An arginine on a strand, with a glutamate nearby on one side and a patch of valine and leucine on the other, marked the site on the target, an HTH hxlR-type domain-containing protein from Pseudomonadota. The binder was a nanobody, numbered here sequentially along its chain. All structures and binding effects described were computed rather than measured, and however reasonable they seem, they remain predictions.

Target sequence: MKKNNEIEANVFIKVCPSRDVISRLSGKWTILILALLKDSPKRFNQIKKEIEGISQKVLTENLRSLERDGLVSRKVYTQSTLRVEYNTTSESKELLKIIKQLTNWSEQNWLKLKRNNELHDANNSRSL

Starting nanobody sequence: QLQLVESGGGLVQPGGSLRLSCEASGFPIDGDIIAWYRQAPGKQRELVAFIDYDGMTWYADSVKGRFTISRDNAKNTVYLQMNSLRPEDTAIYYCAKVDDDDDDESYDYWGKGTPVTVSS

A model of the two together, with the target as the first chain:
């Protein structure tokens, strides 16, 4: 009979594996890659072009990590022109919904945050 | 200017080995998928192997276990090590930079080829 050796997940415990998941998935490039691939499969250079500022090294490392986690898949087409496409997997479905909400909130609220930053900085500058 | 220059082809006996080289100029070799194709007389060109951006490799079933593709970024070169060669491996071998961008009229770019003859 299997012993009860399941690890209780807690993102606030340093050694908990769920904390490592949070760390990997909270990177800006990881989020942007998943947000982009949610809409359609893409080739490597399409992703690199559409995410302005990402380097080839960073994109390669992120895609490799996402593939290892099973959140992105690589598909090779050899029948006509050779093509390698990246796509999200069914296992990423719930995560992609969360990421879409996050990117939507950011796009809708960045001006409000900028305004709040300016107010905060003005209050701190007055003490001088 | 983009260039792909194949070398290392020649005449070899069955069971022998050859190492083909594909040296790139004008672009970094790890910036694209680099593929080896071959074309025997009277046949259509066929994909033999490729290496992608992170070094993952792919082989056609006809060469799997006998051929090995590798990349040396310092020399901007992709290699095809061909072992246990058979007469049916006789072909012109082409290195190609595979189009990975459907923005505008991007095209695969091909080298001129290096002939390989395997005969007893």
């Amino acid at each position: 009979m299997k012993k009860n050796n399941e690890i209780e997940a807690n993102v606030f415990i340093k050694v908990c594996p769920s904390r490592d998941v949070i760390s990997r998935l909270s990177g800006k490039w990881t989020i942007l890659i998943l947000a982009l691939l949610k809409d359609s499969p893409k080739r490597f250079n399409q992703i690199k072009k559409e995410i302005e500022g990402i380097s080839q090294k960073v994109l390669t490392e992120n895609l490799r990590s996402l593939e290892r986690d099973g959140l992105v898949s690589r598909k090779v087409y050899t029948q006509s022109t050779l093509r390698v496409e990246y796509n999200t997997t069914s296992e990423s479905k719930e995560l992609l919904k969360i990421i879409k909400q996050l990117t939507n909130w950011s796009e809708q609220n960045w001006l409000k945050l900028k305004r709040n930053n300016e107010l905060h900085d003005a209050n701190n500058s007055r003490s001088l | 200017q983009l260039q792909l220059v194949e070398s290392g082809g020649g005449l070899v006996q069955p069971g022998g080995s050859l190492r083909l080289s594909c040296e790139a100029s004008g672009f970094p070799i790890d910036g694209d998928i680099i593929a080896w194709y071959r074309q025997a007389p009277g046949k259509q060109r066929e994909l033999v192997a490729f290496i992608d951006y992170d070094g993952m490799t792919w082989y056609a079933d006809s060469v799997k276990g006998r051929f090995t593709i590798s990349r040396d970024n310092a020399k901007n070169t992709v290699y095809l090590q061909m072992n246990s060669l058979r007469p049916e491996d006789t072909a012109i071998y082409y290195c190609a930079k595979v189009d990975d961008d459907d923005d505008d009229e991007s095209y695969d770019y091909w080298g001129k080829g290096t002939p390989v003859t395997v005969s007893s």

In the starting model, that arginine, target Arg74, formed salt bridges with binder Asp52 and Asp54 in CDR2. Binder Ile33, Leu47, Phe50, Trp58 and Val98 covered the largely nonpolar patch made by target Val76, Thr78, Leu82 and Val84. The aspartate-rich CDR3 lay along target residues Arg43 to Gln46, and CDR1 reached target Gln56. Each variant was made from the working design, meaning the best one up to that point, and was compared with it.

Changing binder Val98 to Leu in CDR3 gave a predicted loss. Valine had rested against target Leu82, whereas the leucine variant could not be placed on the target with confidence. Leucine is longer and branches farther from the backbone, so it may have fitted this spot poorly despite being just as nonpolar.

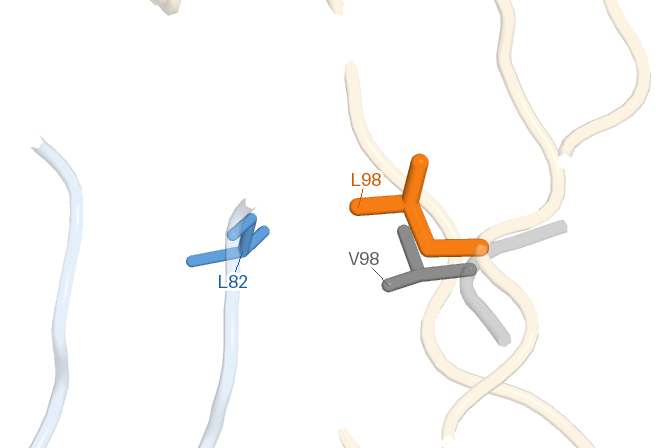
Binder Val98 to Leu near target Leu82, with the old side chain in gray, the new one in orange and the target in blue. Here and below, any dashes link polar atoms that lie close in one sampled model; the discussion ignores those that don't recur across predictions.

Ile33 to Pro in the binder's CDR1 was predicted to be harmless. Isoleucine had touched target Val84, and proline touched both Val84 and Leu82 in a shifted pose. Binder Asp30 and Asp32 gained hydrogen bonds while Asp54 and Asp100 lost others, and these effects may have cancelled. With no net benefit, isoleucine stayed.

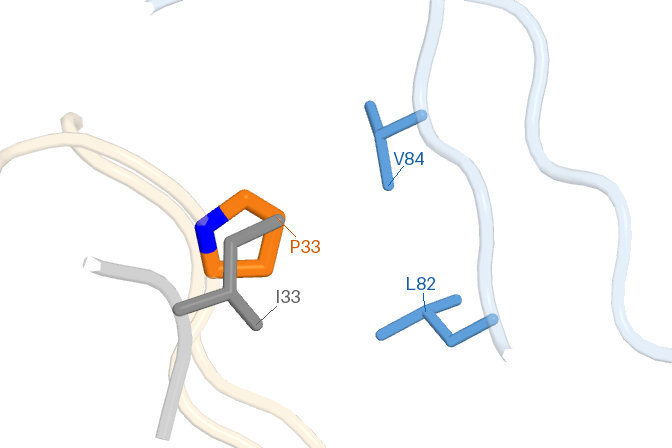
Binder Ile33 to Pro, with target Leu82 and Val84.

Replacing binder Asp54 with Tyr in CDR2 was predicted to be harmful. The aspartate had contacted target Thr60, paired with Arg74 and made a backbone hydrogen bond to Arg64, although it sat near the like charge of Glu67. The variant yielded no reliable complex. A small acid probably suited the space between two arginines better than a bulky neutral ring.

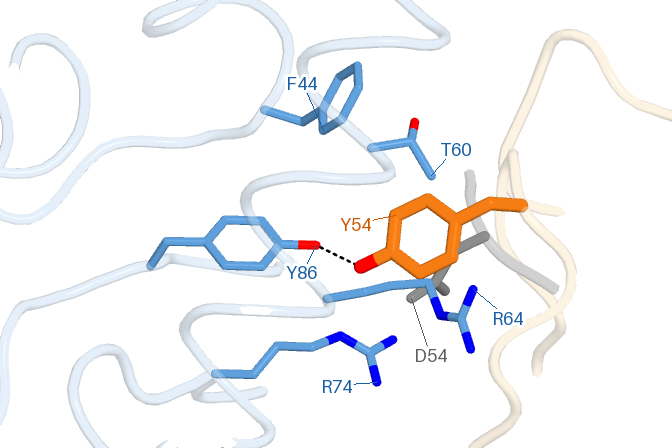
Binder Asp54 to Tyr among target Phe44, Thr60, Arg64, Arg74 and Tyr86.

Gly31 to Asp in the binder's CDR1 brought a predicted loss. Glycine had only grazed target Asn45 and Gln56, and the variant's position on the target was uncertain, so contacts did not explain the result. The loop may have needed glycine's small size or its backbone freedom.

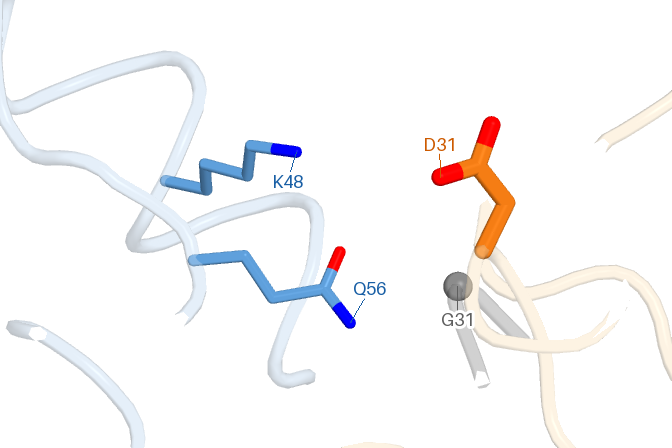
Binder Gly31 to Asp, shown with target Lys48 and Gln56.

When binder Phe50 in CDR2 was changed to His, the predicted loss was large. The phenyl ring had lain across target Val76, Leu82 and Val84, and no dependable binding arrangement emerged without it. Histidine is also aromatic, but it is smaller and its nitrogens favor hydrogen-bond partners, which these hydrocarbon side chains could not offer. That mismatch was the likely cause.

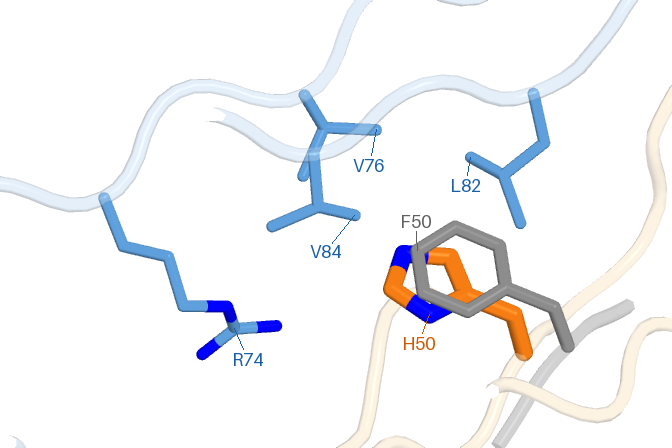
Binder Phe50 to His, with target Arg74, Val76, Leu82 and Val84.

Shortening binder Ile33 to Val was predicted to be harmful. Isoleucine had reached target Val84, but the valine variant was modelled too uncertainly to read its contacts. Size alone was an unlikely explanation, because proline had been tolerated. Perhaps valine lost reach without allowing the compensating shift seen with proline.

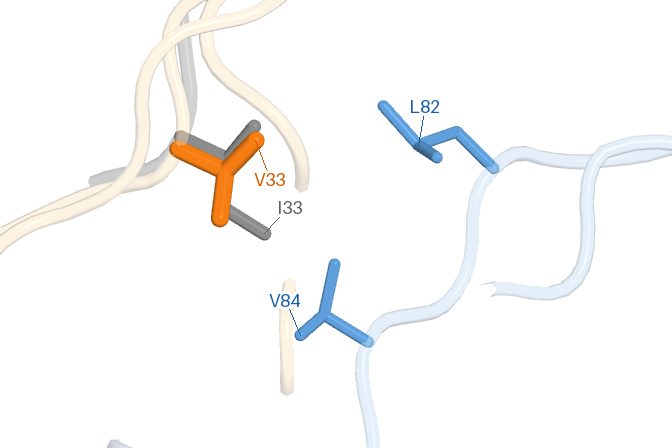
Binder Ile33 to Val beside target Leu82 and Val84.

Tyr53 to Gln in the binder's CDR2 produced a large predicted gain. Tyrosine had leaned against target Phe44 and Asn45, while glutamine kept the Phe44 contact and hydrogen-bonded to Asn45. Binder Asp32 also gained a hydrogen bond to target Asn45, and binder Asp54 was no longer close to target Glu67. A slimmer, flexible side chain may have let the neighboring residues settle more favorably. This variant became the working design.

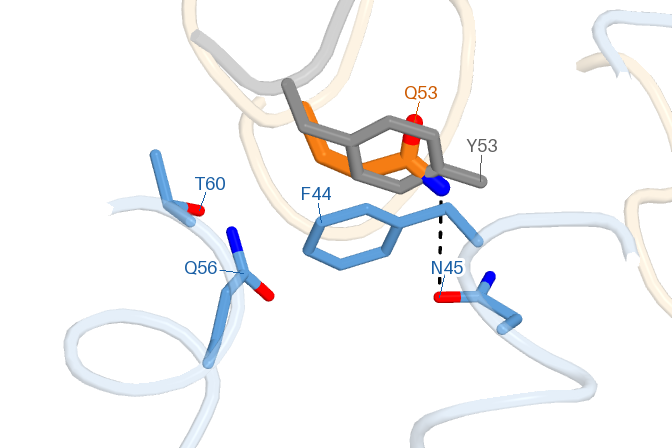
Binder Tyr53 to Gln, with target Phe44, Asn45, Gln56 and Thr60.

Changing binder Asp100 to Ser in CDR3 left predicted binding about the same. Aspartate had contacted target Arg43 and Asn45 and hydrogen-bonded to the Asn45 backbone, whereas serine only brushed Arg43. Binder Asp99 appeared to compensate, forming a salt bridge with target Arg43 and a backbone hydrogen bond to Asn45. The change was not kept.

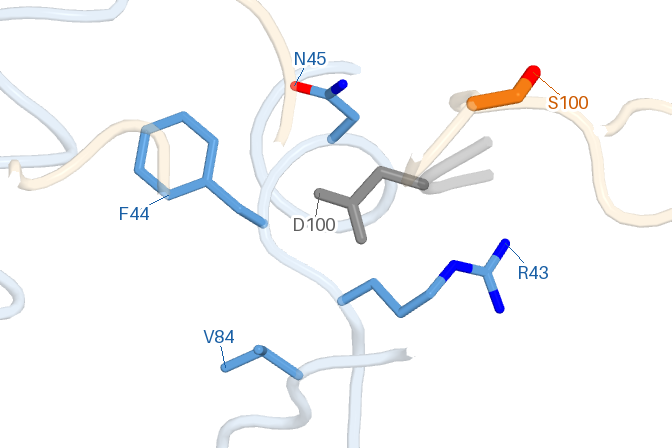
Binder Asp100 to Ser near target Arg43, Phe44, Asn45 and Val84.

Asp102 to Tyr, farther along the binder's CDR3, was predicted to be neutral. In the working design the aspartate made only marginal contact with target Arg43, and tyrosine made a backbone hydrogen bond to that residue. Such a bond needs no aromatic ring, so the larger side chain seemed to add little. Aspartate was retained.

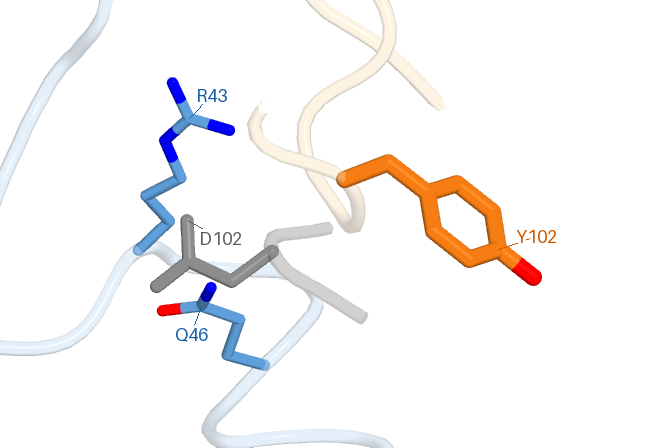
Binder Asp102 to Tyr, with target Arg43 and Gln46.

The charge reversal of binder Asp32 to Lys in CDR1 was predicted to be very harmful. Aspartate had hydrogen-bonded to target Asn45, but lysine found no lasting partner. The backbone hydrogen bonds from binder Asp30 to target Gln56 and from binder Gly31 to target Asn45 also vanished, as did the contact of binder Ile33 with target Val84. A new bond from binder Asp102 to target Gln46 did not make up for them. The long, positive side chain seemed to have unsettled CDR1 as a whole.

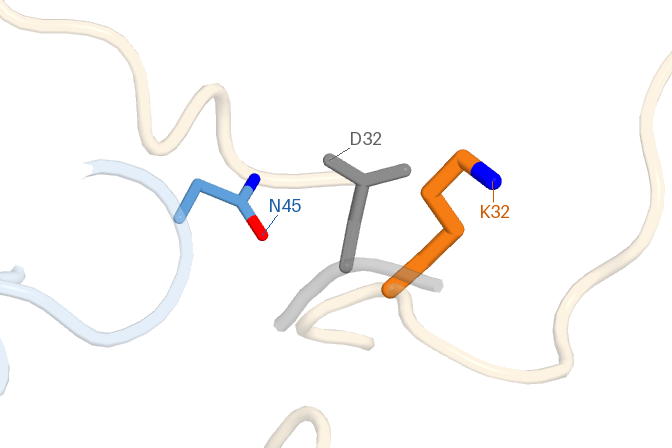
Binder Asp32 to Lys beside target Asn45.

Binder Asp32 to Gln gave a predicted loss. The hydrogen bond to target Asn45 gave way to a glancing contact. Glutamine can form hydrogen bonds too, so polarity alone was apparently not enough. Together with the lysine result, this suggested that aspartate's short reach, its negative charge or both mattered here.

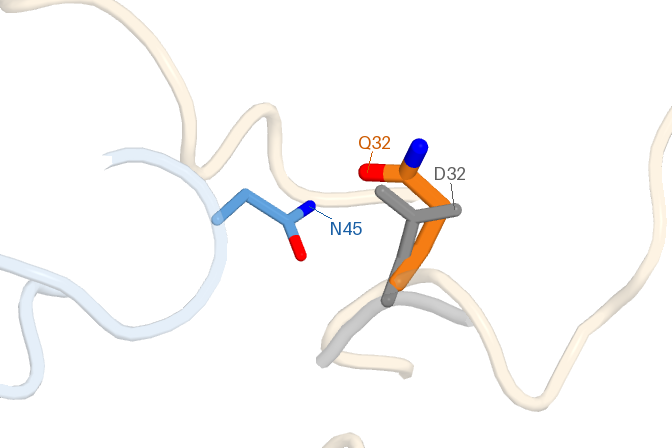
Binder Asp32 to Gln, shown with target Asn45.

In CDR3, binder Asp101 to Thr was predicted to be helpful. Aspartate had formed a salt bridge with target Lys49, while threonine only skimmed target Arg43, Asn45 and Gln46, so the contacts did not account for the gain. One possibility was that removing a charge eased repulsion within the loop's run of aspartates. Thr101 joined Gln53 in the working design.

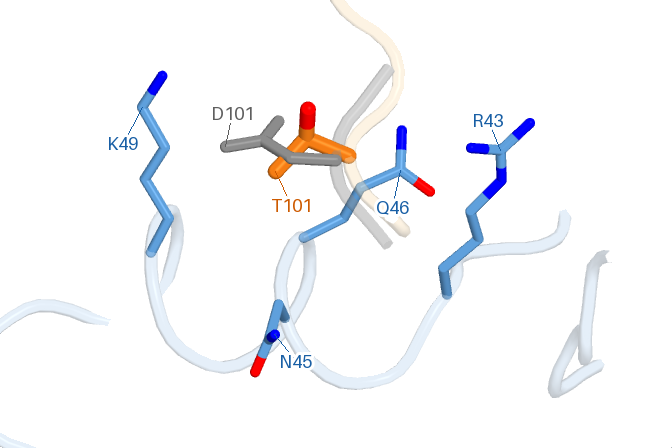
Binder Asp101 to Thr among target Arg43, Asn45, Gln46 and Lys49.

Met56 to Arg in the binder's CDR2 yielded a predicted gain. Methionine had lain against target Arg74, and arginine preserved that contact while adding a salt bridge to target Glu67. The new pairing presumably outweighed the cost of bringing a positive charge near target Arg74. Arg56 was carried forward with Gln53 and Thr101.

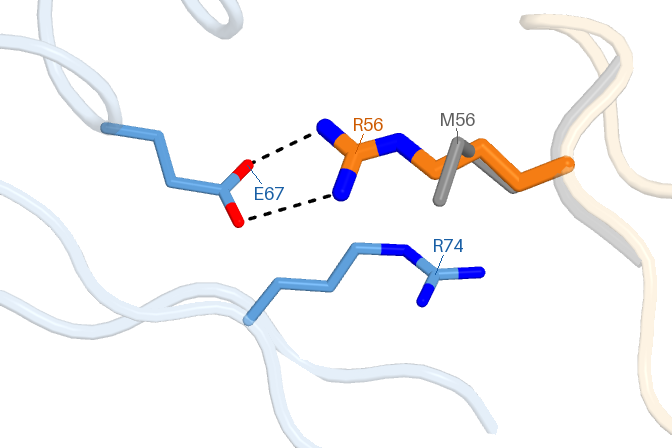
Binder Met56 to Arg, with target Glu67 and Arg74.

Changing binder Gln53 to Glu made little predicted difference. In this working design glutamine touched target Phe44 but no longer showed its bond to Asn45, whereas glutamate made both contacts. Binder Ser106 gained a hydrogen bond to target Arg43, while binder Val98 and Thr101 lost their packing against target Leu82 and Asn45, respectively. The shared shape of the two side chains seemed to matter more than charge, and glutamine stayed.

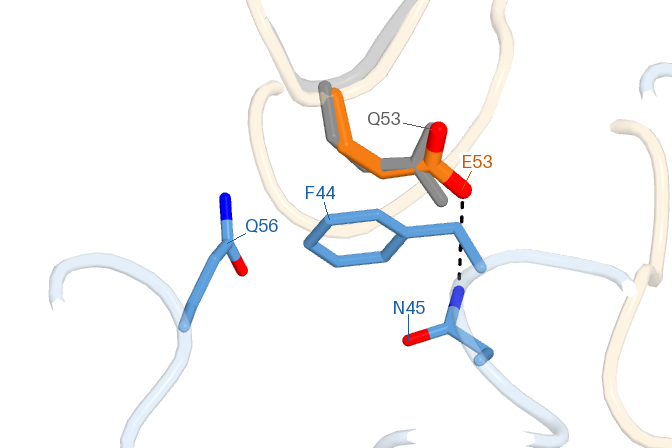
Binder Gln53 to Glu near target Phe44, Asn45 and Gln56.

Binder Asp100 to Ser, now made alongside Thr101 and Arg56, was again predicted to be harmless. Aspartate's contacts with target Arg43 and Asn45 were replaced by a backbone hydrogen bond to Arg43. Binder Gln53 regained its bond to target Asn45, and binder Thr101 reached target Lys49. Other residues once more seemed to cover for the missing aspartate, and the working design was unchanged.

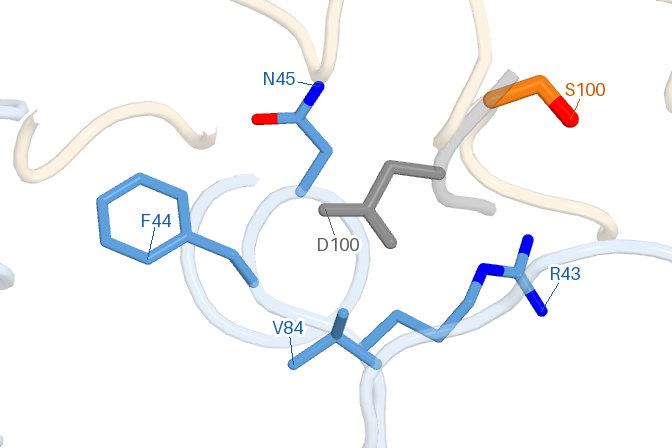
Binder Asp100 to Ser, with target Arg43, Phe44, Asn45 and Val84.

Asp52 to Leu in the binder's CDR2 caused a large predicted loss. The salt bridge to target Arg74 was replaced by simple packing against target Arg74 and Val84, and binder Asp54 gained a backbone hydrogen bond to target Arg64. Leucine resembles aspartate in outline but cannot balance a charge, so the missing ion pair was the probable cause, particularly with binder Arg56 also near the target arginine.

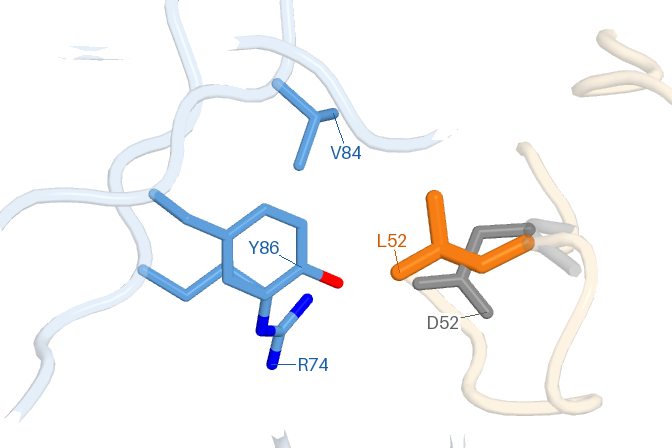
Binder Asp52 to Leu beside target Arg74, Val84 and Tyr86.

Trimming binder Gln53 to Ser was predicted to be harmful. Glutamine had rested on target Phe44, but serine scarcely reached either Phe44 or Gln56. A new backbone hydrogen bond from binder Asp102 to target Gln46 did not offset this. Serine was probably too short for a space that suited glutamine and glutamate.

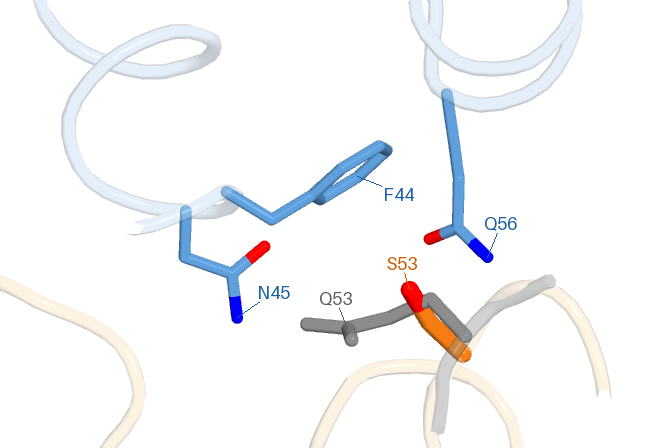
Binder Gln53 to Ser, with target Phe44, Asn45 and Gln56.

With binder Thr101 changed to Ile, predicted binding was essentially unaltered. Both residues made a backbone hydrogen bond to target Arg43 and sat against target Asn45. The threonine hydroxyl therefore seemed dispensable, consistent with the earlier gain having come from removing aspartate. Threonine was kept.

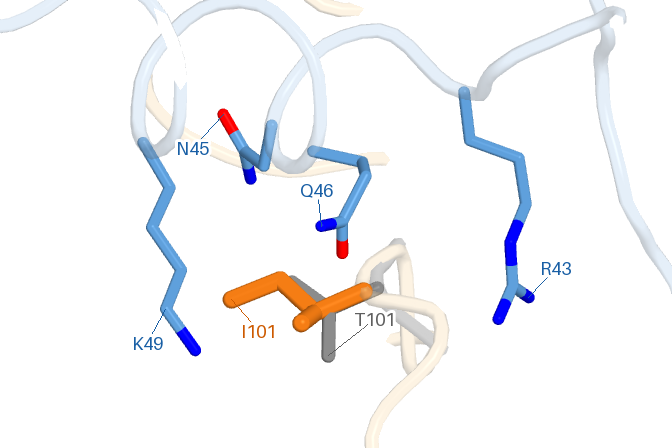
Binder Thr101 to Ile among target Arg43, Asn45, Gln46 and Lys49.

The best design overall combined Tyr53 to Gln, Asp101 to Thr and Met56 to Arg. It showed a large predicted gain over the starting nanobody, and its interface was modelled with confidence.

Final nanobody sequence: QLQLVESGGGLVQPGGSLRLSCEASGFPIDGDIIAWYRQAPGKQRELVAFIDQDGRTWYADSVKGRFTISRDNAKNTVYLQMNSLRPEDTAIYYCAKVDDTDDDESYDYWGKGTPVTVSS

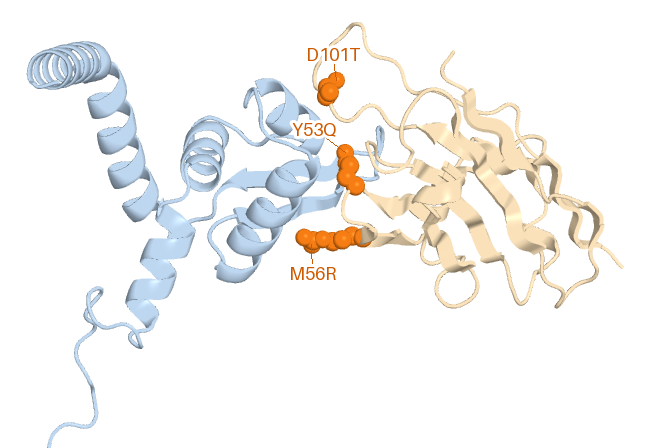
The whole final complex, with the target in pale blue, the binder in pale orange and the side chains of binder Gln53, Arg56 and Thr101 as orange spheres.

Taken together, the predictions favored a binder with closely fitted nonpolar side chains over target Val76, Thr78, Leu82 and Val84. On the binder this meant Phe50, Val98 and either Ile or Pro at position 33, supported by Leu47 and Trp58, which were not varied. Next to that patch they favored matched charges, with binder Asp52 facing target Arg74, binder Asp54 facing target Arg64 in the final model, and binder Arg56 reaching target Glu67.

Around target Phe44 and Asn45, the predictions favored a medium-length polar residue, Gln or Glu, at binder position 53, along with Gly31 and Asp32. Binder positions 100 to 102 were more forgiving, although Thr or Ile was preferable to Asp at 101. The binder changes to avoid were a polar ring at 50, loss of the aspartates at 32, 52 or 54, an acid at 31, and a bulky or very short residue at 53. Even the conservative choices of Val at 33 and Leu at 98 were predicted to weaken binding.